# Tuning a minibinder against phosphonoacetate hydrolase

The target is phosphonoacetate hydrolase from Geobacter argillaceus, or possibly one domain of it. The site is a patch of helices and loops where aromatic side chains sit among mostly acidic neighbors, and the binder is an 83-residue miniprotein. All structures and binding effects here are computed rather than measured, and could be mistaken.

Target sequence: MQGHGPVNSFGSREAASLRREMWFTEDTLKAQGAVLKNSGGIMAKGYLANKEHMSAIQMLGKGLAKRAGFRCEWCGGSDDLRPWDYRPDQEPEEAGLALLCSGCRELADGRQGDAHQLRGIRDALWSDIPAVAEGAARVLARSREPWAREAIDESFIDDTVKAELLKGL

Starting binder: SKERLLKSPNKVIKKFGEKKAKENPEFRKVLEEKYNGKPDNLEDLYNRVLEFFKELEKKGILTDDQEYFFSKSLKFIKKIIGQ

Predicted starting complex, target first:
Amino acid sequence: MQGHGPVNSFGSREAASLRREMWFTEDTLKAQGAVLKNSGGIMAKGYLANKEHMSAIQMLGKGLAKRAGFRCEWCGGSDDLRPWDYRPDQEPEEAGLALLCSGCRELADGRQGDAHQLRGIRDALWSDIPAVAEGAARVLARSREPWAREAIDESFIDDTVKAELLKGL
Amino acid sequence: SKERLLKSPNKVIKKFGEKKAKENPEFRKVLEEKYNGKPDNLEDLYNRVLEFFKELEKKGILTDDQEYFFSKSLKFIKKIIGQ
Repeated sequence: MQGHGPVNSFGSREAASLRREMWFTEDTLKAQGAVLKNSGGIMAKGYLANKEHMSAIQMLGKGLAKRAGFRCEWCGGSDDLRPWDYRPDQEPEEAGLALLCSGCRELADGRQGDAHQLRGIRDALWSDIPAVAEGAARVLARSREPWAREAIDESFIDDTVKAELLKGL
Repeated sequence: SKERLLKSPNKVIKKFGEKKAKENPEFRKVLEEKYNGKPDNLEDLYNRVLEFFKELEKKGILTDDQEYFFSKSLKFIKKIIGQ
């Protein structure tokens, strides 16, 4: 369980030298990856790939927190802010990450939100960041809120994504 | 994204304006006269949306939802211009 606090929620600024140490061993990690591939262990390959993915997200943490103004990019709250990965199957980049509070990460995980909580993420639809706008739209499209579908349609979210989200309605 | 906004130049105005034009023929005329066609660039798009918003304000018929819509649209376009 990670603590809360926007500065410390995703690898924190006080860990900058720790990040450099991790980055400094990148050649070692690449060599370890090659050795593990030759051994044929799927578990070992998945472990190194996941570690590299999480390390890449950690390296993006400063830029992400600055972009977010140290607030949840969906609701504006500040409780237990952590990066949320909208595109886990792709190389991490800031456009595929959103800084989210614990409550919004639960929404992202599929928990049904109440009307108040869902109204609180409406503004995220107007972000130019896909993890923020499209991520919030996916939560709202699953909801039963009567205003959600029109709000998604009125936003500037990519038309292909809108079509996907709204066709089952 | 800058290119997508220009390819669909009146998305903001079209979406809102079509609803309003059905409810008020006077705004249909404004929509057709001022916001028909493709903007030359993003600044032109911003100005067209802003002028449309100002005309609706002047006529005193904006609801809170319409004001929200225009405010968010203008902020979004302006952010894209600054990129």

The binder meets the site with helices 1 and 4. Its Leu5, Val12, Ser73, Phe76 and Ile77 gather around the target's Phe156, while Phe69 and Lys72 lie against the target's Trp126. Binder lysines 11, 15, 72 and 79 form salt bridges with the target's Asp159, Asp153, Asp123 and Asp128, respectively.

Throughout, residues numbered above 83 belong to the target and the rest to the binder. Each mutant is compared with the parent sequence, the strongest predicted binder up to that point.

## F69H+K79V

In our computational screen, F69H+K79V is predicted to weaken binding. In helix 4, Phe69 rests against the target's Trp126 and Glu154. Histidine adds a hydrogen bond to Glu154 but leaves Trp126, while Val79 gives up the lysine's salt bridge and only grazes Asp128. Either loss could outweigh the new bond.

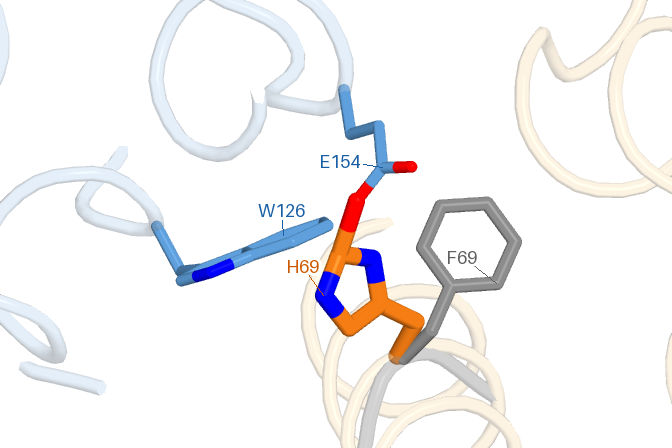
F69H beside the target's Trp126 and Glu154, with the old side chain in gray, the new one in orange and target residues in blue. These views use one predicted model apiece and draw its polar contacts as dashes; the description keeps to bonds found in a majority of the models.

## K72E

As a result of K72E, predicted affinity toward the target is lost. Glutamate still lies against Trp126, but the salt bridge with Asp123 disappears. Placing a negative charge beside that aspartate probably adds to the cost, and a new contact between the binder's Pro9 and Phe156 does not make up for it.

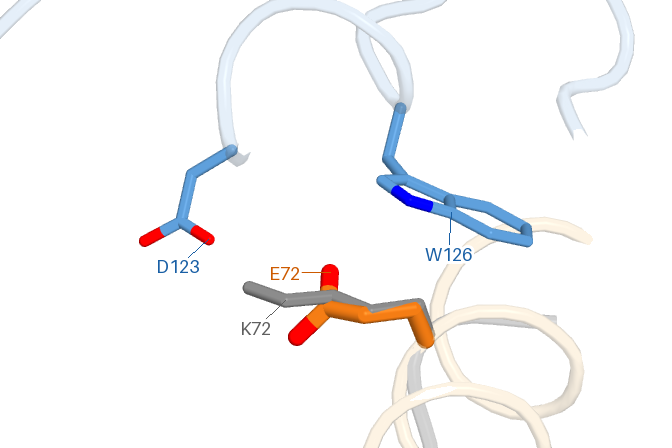
K72E with the target's Asp123 and Trp126.

## R4Y+K79Q

R4Y+K79Q renders the binder less potent in the prediction. Arg4, in helix 1, hydrogen-bonds to the backbone of Phe156 and touches Asp158. Tyrosine instead leans on Phe156 and Asp159, hydrogen-bonding to the latter. Gln79 reduces the Asp128 salt bridge to a hydrogen bond. Both mutations remove positive charge facing an acidic surface, a plausible reason for the decline.

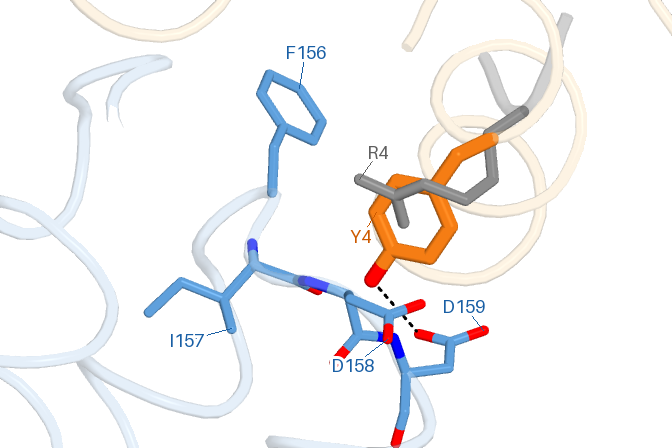
R4Y with the target's Phe156, Ile157, Asp158 and Asp159.

## V12T+S73W

Honestly, the V12T+S73W mutant looks like an improvement in predicted binding. Thr12, about the size of valine, stays against Phe156. In helix 4, little Ser73 touches only Phe156, whereas tryptophan reaches Trp126 too. Spanning both aromatics may bury more nonpolar surface, though the mutations are not tested separately.

Pro9 also settles against Phe156, while Arg4 loses its backbone hydrogen bond, Leu5 leaves Phe156 and Lys79 sits less snugly against Asp128. This mutant becomes the parent sequence.

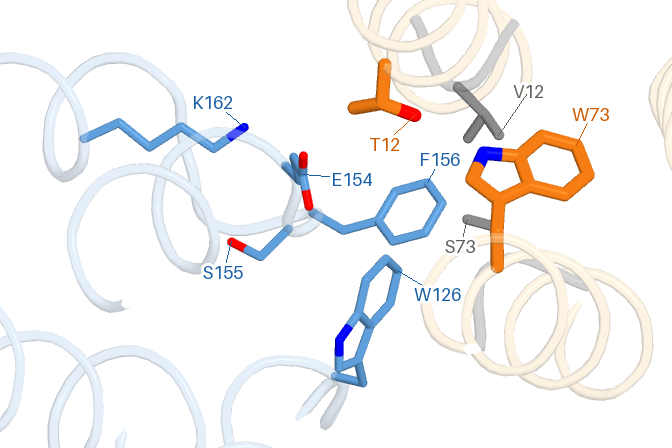
V12T+S73W with the target's Trp126, Glu154, Ser155, Phe156 and Lys162.

## P9Q

In this model, P9Q appears to leave the binder worse at binding the target. Glutamine touches Phe156 as proline does, but elsewhere in helix 1, Thr12 loses that ring and Lys11 loses its salt bridge with Asp159. A polar amide may be a poor partner for the aromatic surface.

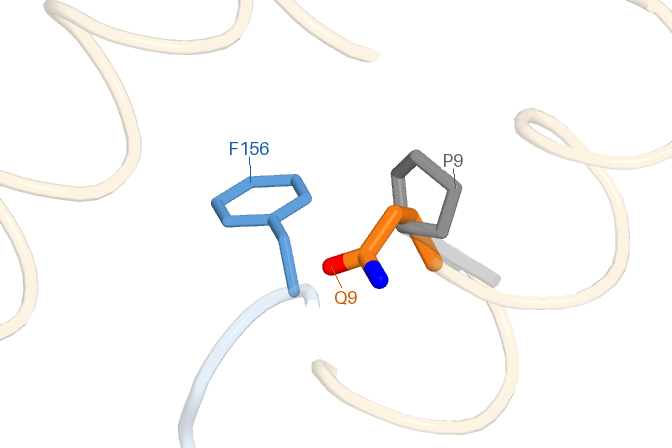
P9Q near the target's Phe156, with the old binder laid onto the new pose.

## K19F+I77L

Our screen predicts that K19F+I77L weakens binding sharply. In the parent sequence, Lys19 of helix 1 pairs with Glu150, and Ile77 of helix 4 touches Phe156. Phenylalanine cannot form that salt bridge, and leucine branches differently from isoleucine. The mutant cannot be placed reliably on the target, so contacts cannot tell us which change matters.

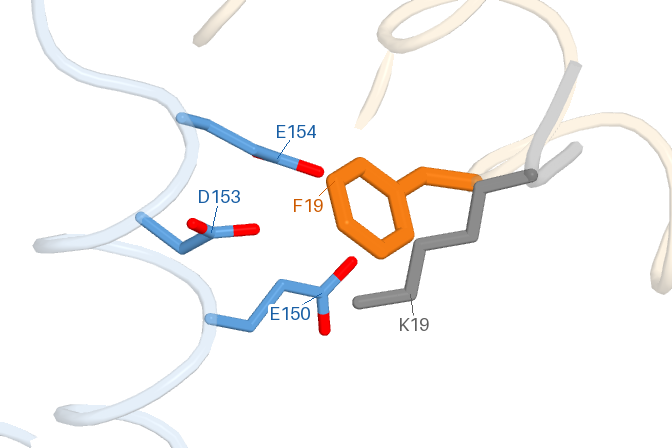
K19F with the target's Glu150, Asp153 and Glu154.

## P9F+K19Q

With P9F+K19Q, predicted affinity is essentially neither gained nor lost. Phe9 keeps the contact with Phe156, Gln19 only brushes Glu150, and the binder's Lys15 moves against Asp153. Either the Lys19 salt bridge is dispensable or the larger nonpolar group at position 9 offsets its loss. The parent sequence stays.

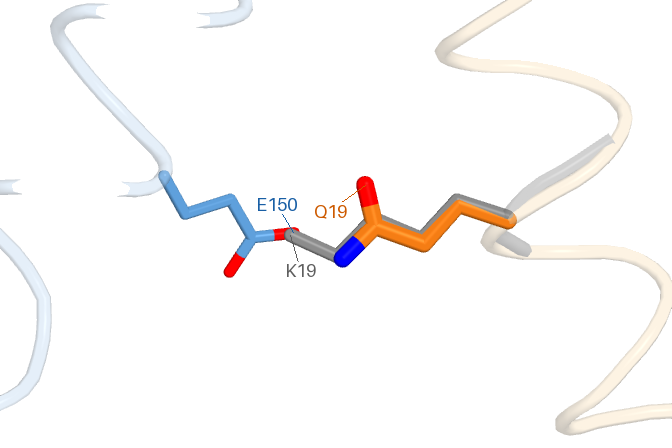
K19Q near the target's Glu150, with the old binder laid onto the new pose.

## F76Q+I80V

F76Q+I80V renders the modelled binder far less potent, and its placement becomes uncertain. In the parent sequence, Phe76 of helix 4 sits among Trp126, Asp128 and Phe156, while Ile80 only skims Asp128. Swapping that central ring for a polar amide is the likelier cause, although the shorter Val80 may contribute.

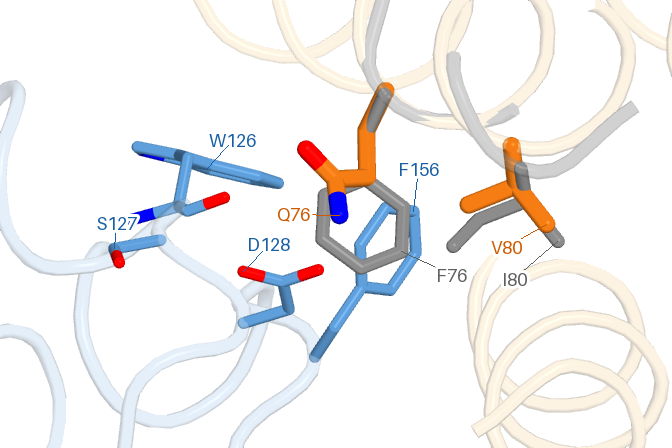
F76Q+I80V with the target's Trp126, Ser127, Asp128 and Phe156.

## K19F+F76Y

Honestly, the K19F+F76Y mutant looks like a big step backward in the model. Phe19 hardly reaches Glu150, losing the salt bridge. Tyr76 keeps Trp126 and Phe156 but loses Asp128.

Helix 1 also changes its grip: Pro9 and Thr12 leave Phe156 as Leu5 returns, and Arg4 replaces Lys11 as the partner of Asp159. A new salt bridge from the binder's Asp65 to Arg122 does not rescue the mutant.

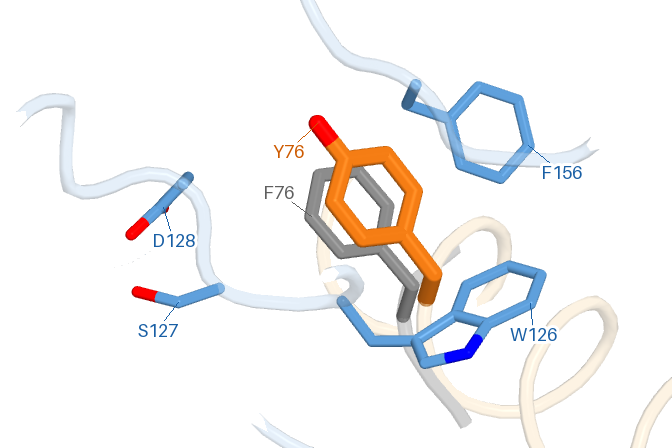
F76Y with the target's Trp126, Ser127, Asp128 and Phe156.

## F16L+F76Y

In this model, F16L+F76Y appears to leave the binder worse off. Phe16 in helix 1 lies against Glu154, whereas leucine makes no lasting target contact. Tyr76 now touches only Phe156. Lys19 gains a salt bridge with Asp153, and helix 1 swaps partners at Phe156 and Asp159 just as in the previous mutant. Since both carry F76Y, the added hydroxyl may be disturbing the fit.

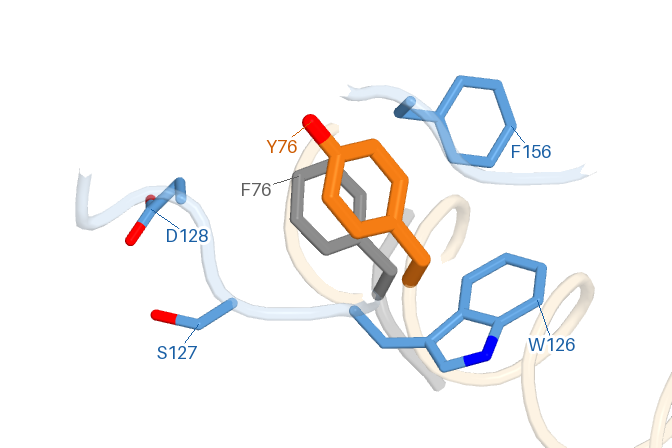
F76Y among the target's Trp126, Ser127, Asp128 and Phe156.

## F69Y+Q83M

Our screen predicts much weaker binding for F69Y+Q83M. Tyr69 retains the contacts with Trp126 and Glu154, and at the binder's tail, methionine loses only a faint touch on Asp128. These local changes hardly explain so large a drop. Farther away, Leu5 regains Phe156, but Thr12 leaves it, Phe16 leaves Glu154 and Lys19 loses Glu150, suggesting that helix 1 sits differently.

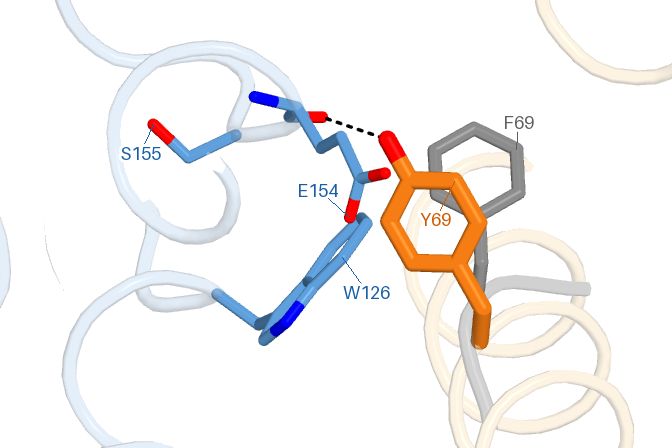
F69Y with the target's Trp126, Glu154 and Ser155.

## F16Y+L31F

As a result of F16Y+L31F, the binder gains predicted affinity. Tyr16 rests against Glu154 just as phenylalanine does, and position 31, in helix 2, has no consistent target contact before or after. The contacts do not explain the gain. A more polar ring might suit the glutamate, or Phe31 might steady the binder's fold. Both mutations join the parent sequence.

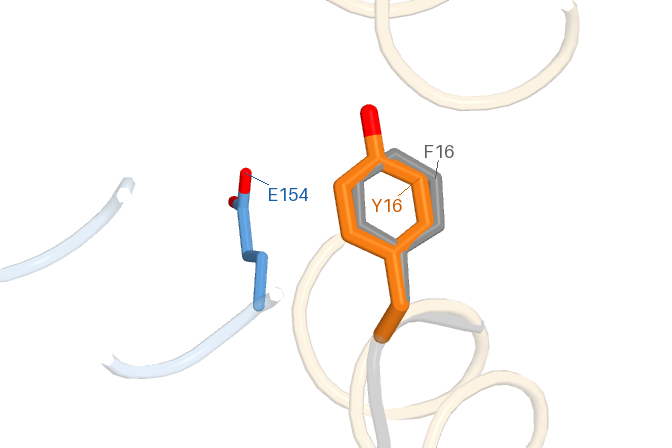
F16Y with the target's Glu154.

## W73F+F76Y

W73F+F76Y is expected to render the binder less potent. Phe73 still spans Trp126 and Phe156, though with a smaller ring than tryptophan. Tyr76 holds Asp128 and Phe156 but loses Trp126. Thinner coverage of the aromatic patch could explain the result. F76Y has now appeared in three mutants predicted to be weaker, though never alone.

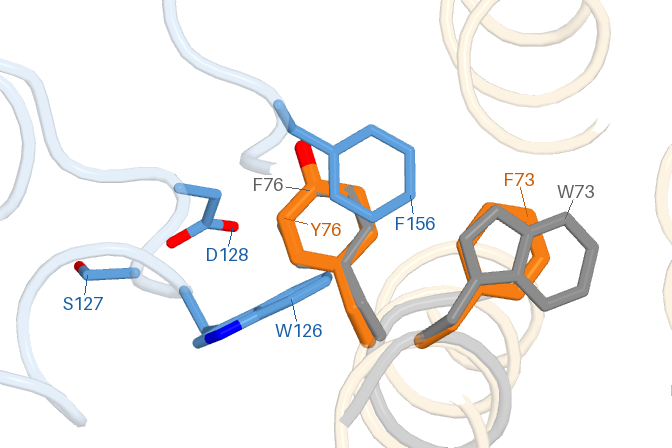
W73F+F76Y with the target's Trp126, Ser127, Asp128 and Phe156.

## K72R+F76D

Honestly, the K72R+F76D mutant looks like a major setback for predicted binding. Arg72 keeps the positive charge and the Trp126 contact, yet misses the salt bridge with Asp123. Asp76 still touches Trp126 and Phe156 but loses Asp128, and Lys19 parts from Glu150. A carboxylate set between aromatic rings and near an aspartate is probably costly.

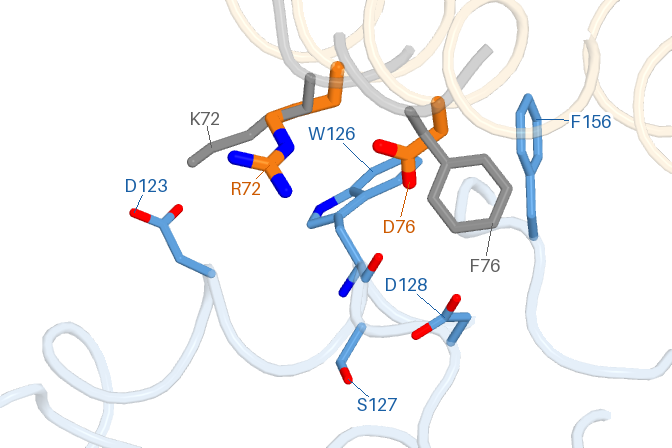
K72R+F76D with the target's Asp123, Trp126, Ser127, Asp128 and Phe156.

## S8R+K19L

In this model, S8R+K19L appears to leave the binder no better or worse at binding. Ser8 in helix 1 scarcely reaches Phe156. Arginine hydrogen-bonds to the backbone of Phe156 and Ile157 and pairs with Asp159, but also approaches the positive Lys162. Leu19, meanwhile, gives up the lysine's salt bridges with Glu150 and Glu154. Gains and losses may cancel, and neither mutation is kept.

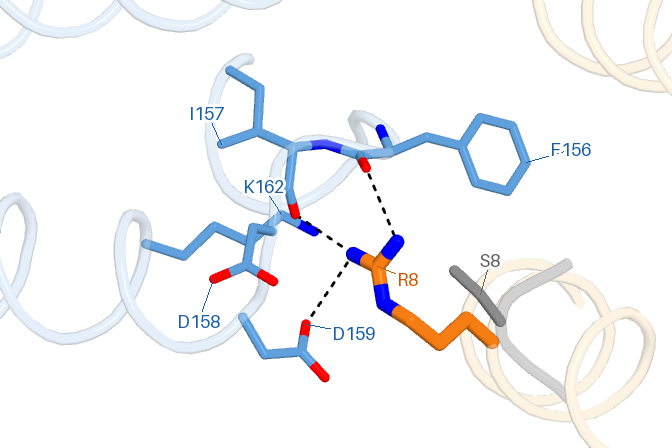
S8R with the target's Phe156, Ile157, Asp158, Asp159 and Lys162.

## P9L

In our computational screen, P9L is predicted to strengthen binding. Leucine meets the same partner as proline, Phe156, so the gain may come from a closer nonpolar fit or from a backbone better suited to a helix. Glutamine also frees the backbone yet fares worse, which points toward the greasy side chain. P9L is kept.

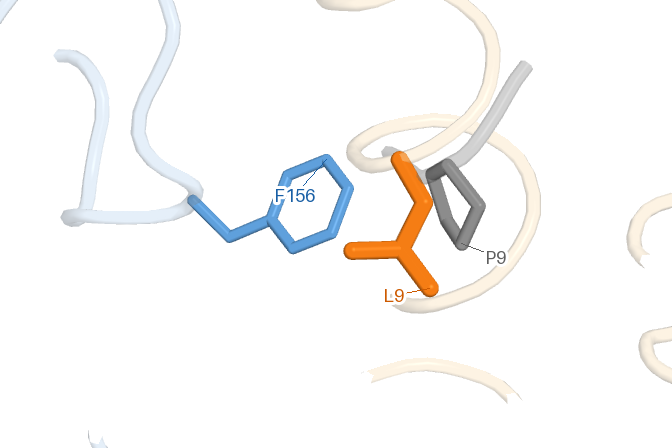
P9L with the target's Phe156.

## The resulting design

The best design overall carries P9L+V12T+F16Y+L31F+S73W. It is predicted to bind far better than the starting sequence, with a confidently modelled interface.

Final binder: SKERLLKSLNKTIKKYGEKKAKENPEFRKVFEEKYNGKPDNLEDLYNRVLEFFKELEKKGILTDDQEYFFSKWLKFIKKIIGQ

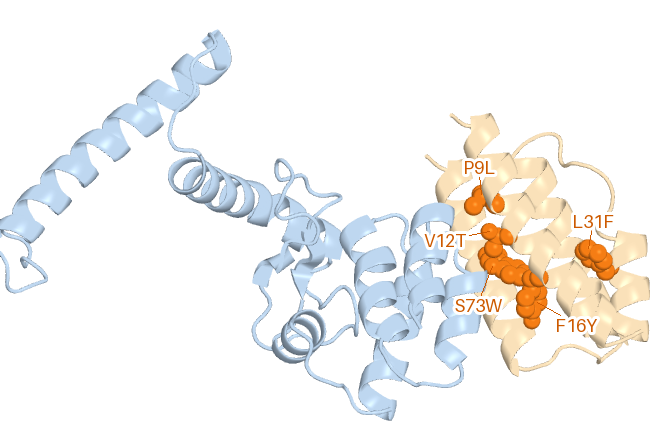
The whole final complex, with the target in pale blue, the binder in pale orange and side chains that differ from the start as orange spheres.

## What this target wants

The predictions favor nonpolar cover for the target's Phe156 and Trp126. In the final model, binder residues Leu9, Thr12, Ile13, Trp73 and Phe76 surround Phe156, while Tyr68, Phe69 and Lys72 cover Trp126. Leucine is favored over proline or glutamine at position 9. Phenylalanine looks safest at 69 and 76, and tryptophan at 73, where it also hydrogen-bonds to the backbone of Glu154. A ring at 16, here tyrosine, lies against that same glutamate. Apart from position 9, these preferences rest on paired mutations.

Around this core, the predictions favor positive charges facing the target's acids. Lys72 with Asp123 has the most direct support. Lys79 pairs with Asp128, Lys11 with Asp159, Lys15 with Asp153, and Lys19 and Lys20 with Glu150. Lys19 may be negotiable, since mutants with glutamine or leucine there break even, though both with phenylalanine fare much worse.

The predictions argue against an acid at 72, polar or charged replacements at 69 and 76 (even tyrosine), and removing the charge at 79. They favor preserving the aromatic fit and its neighboring salt bridges over trading either for an extra hydrogen bond.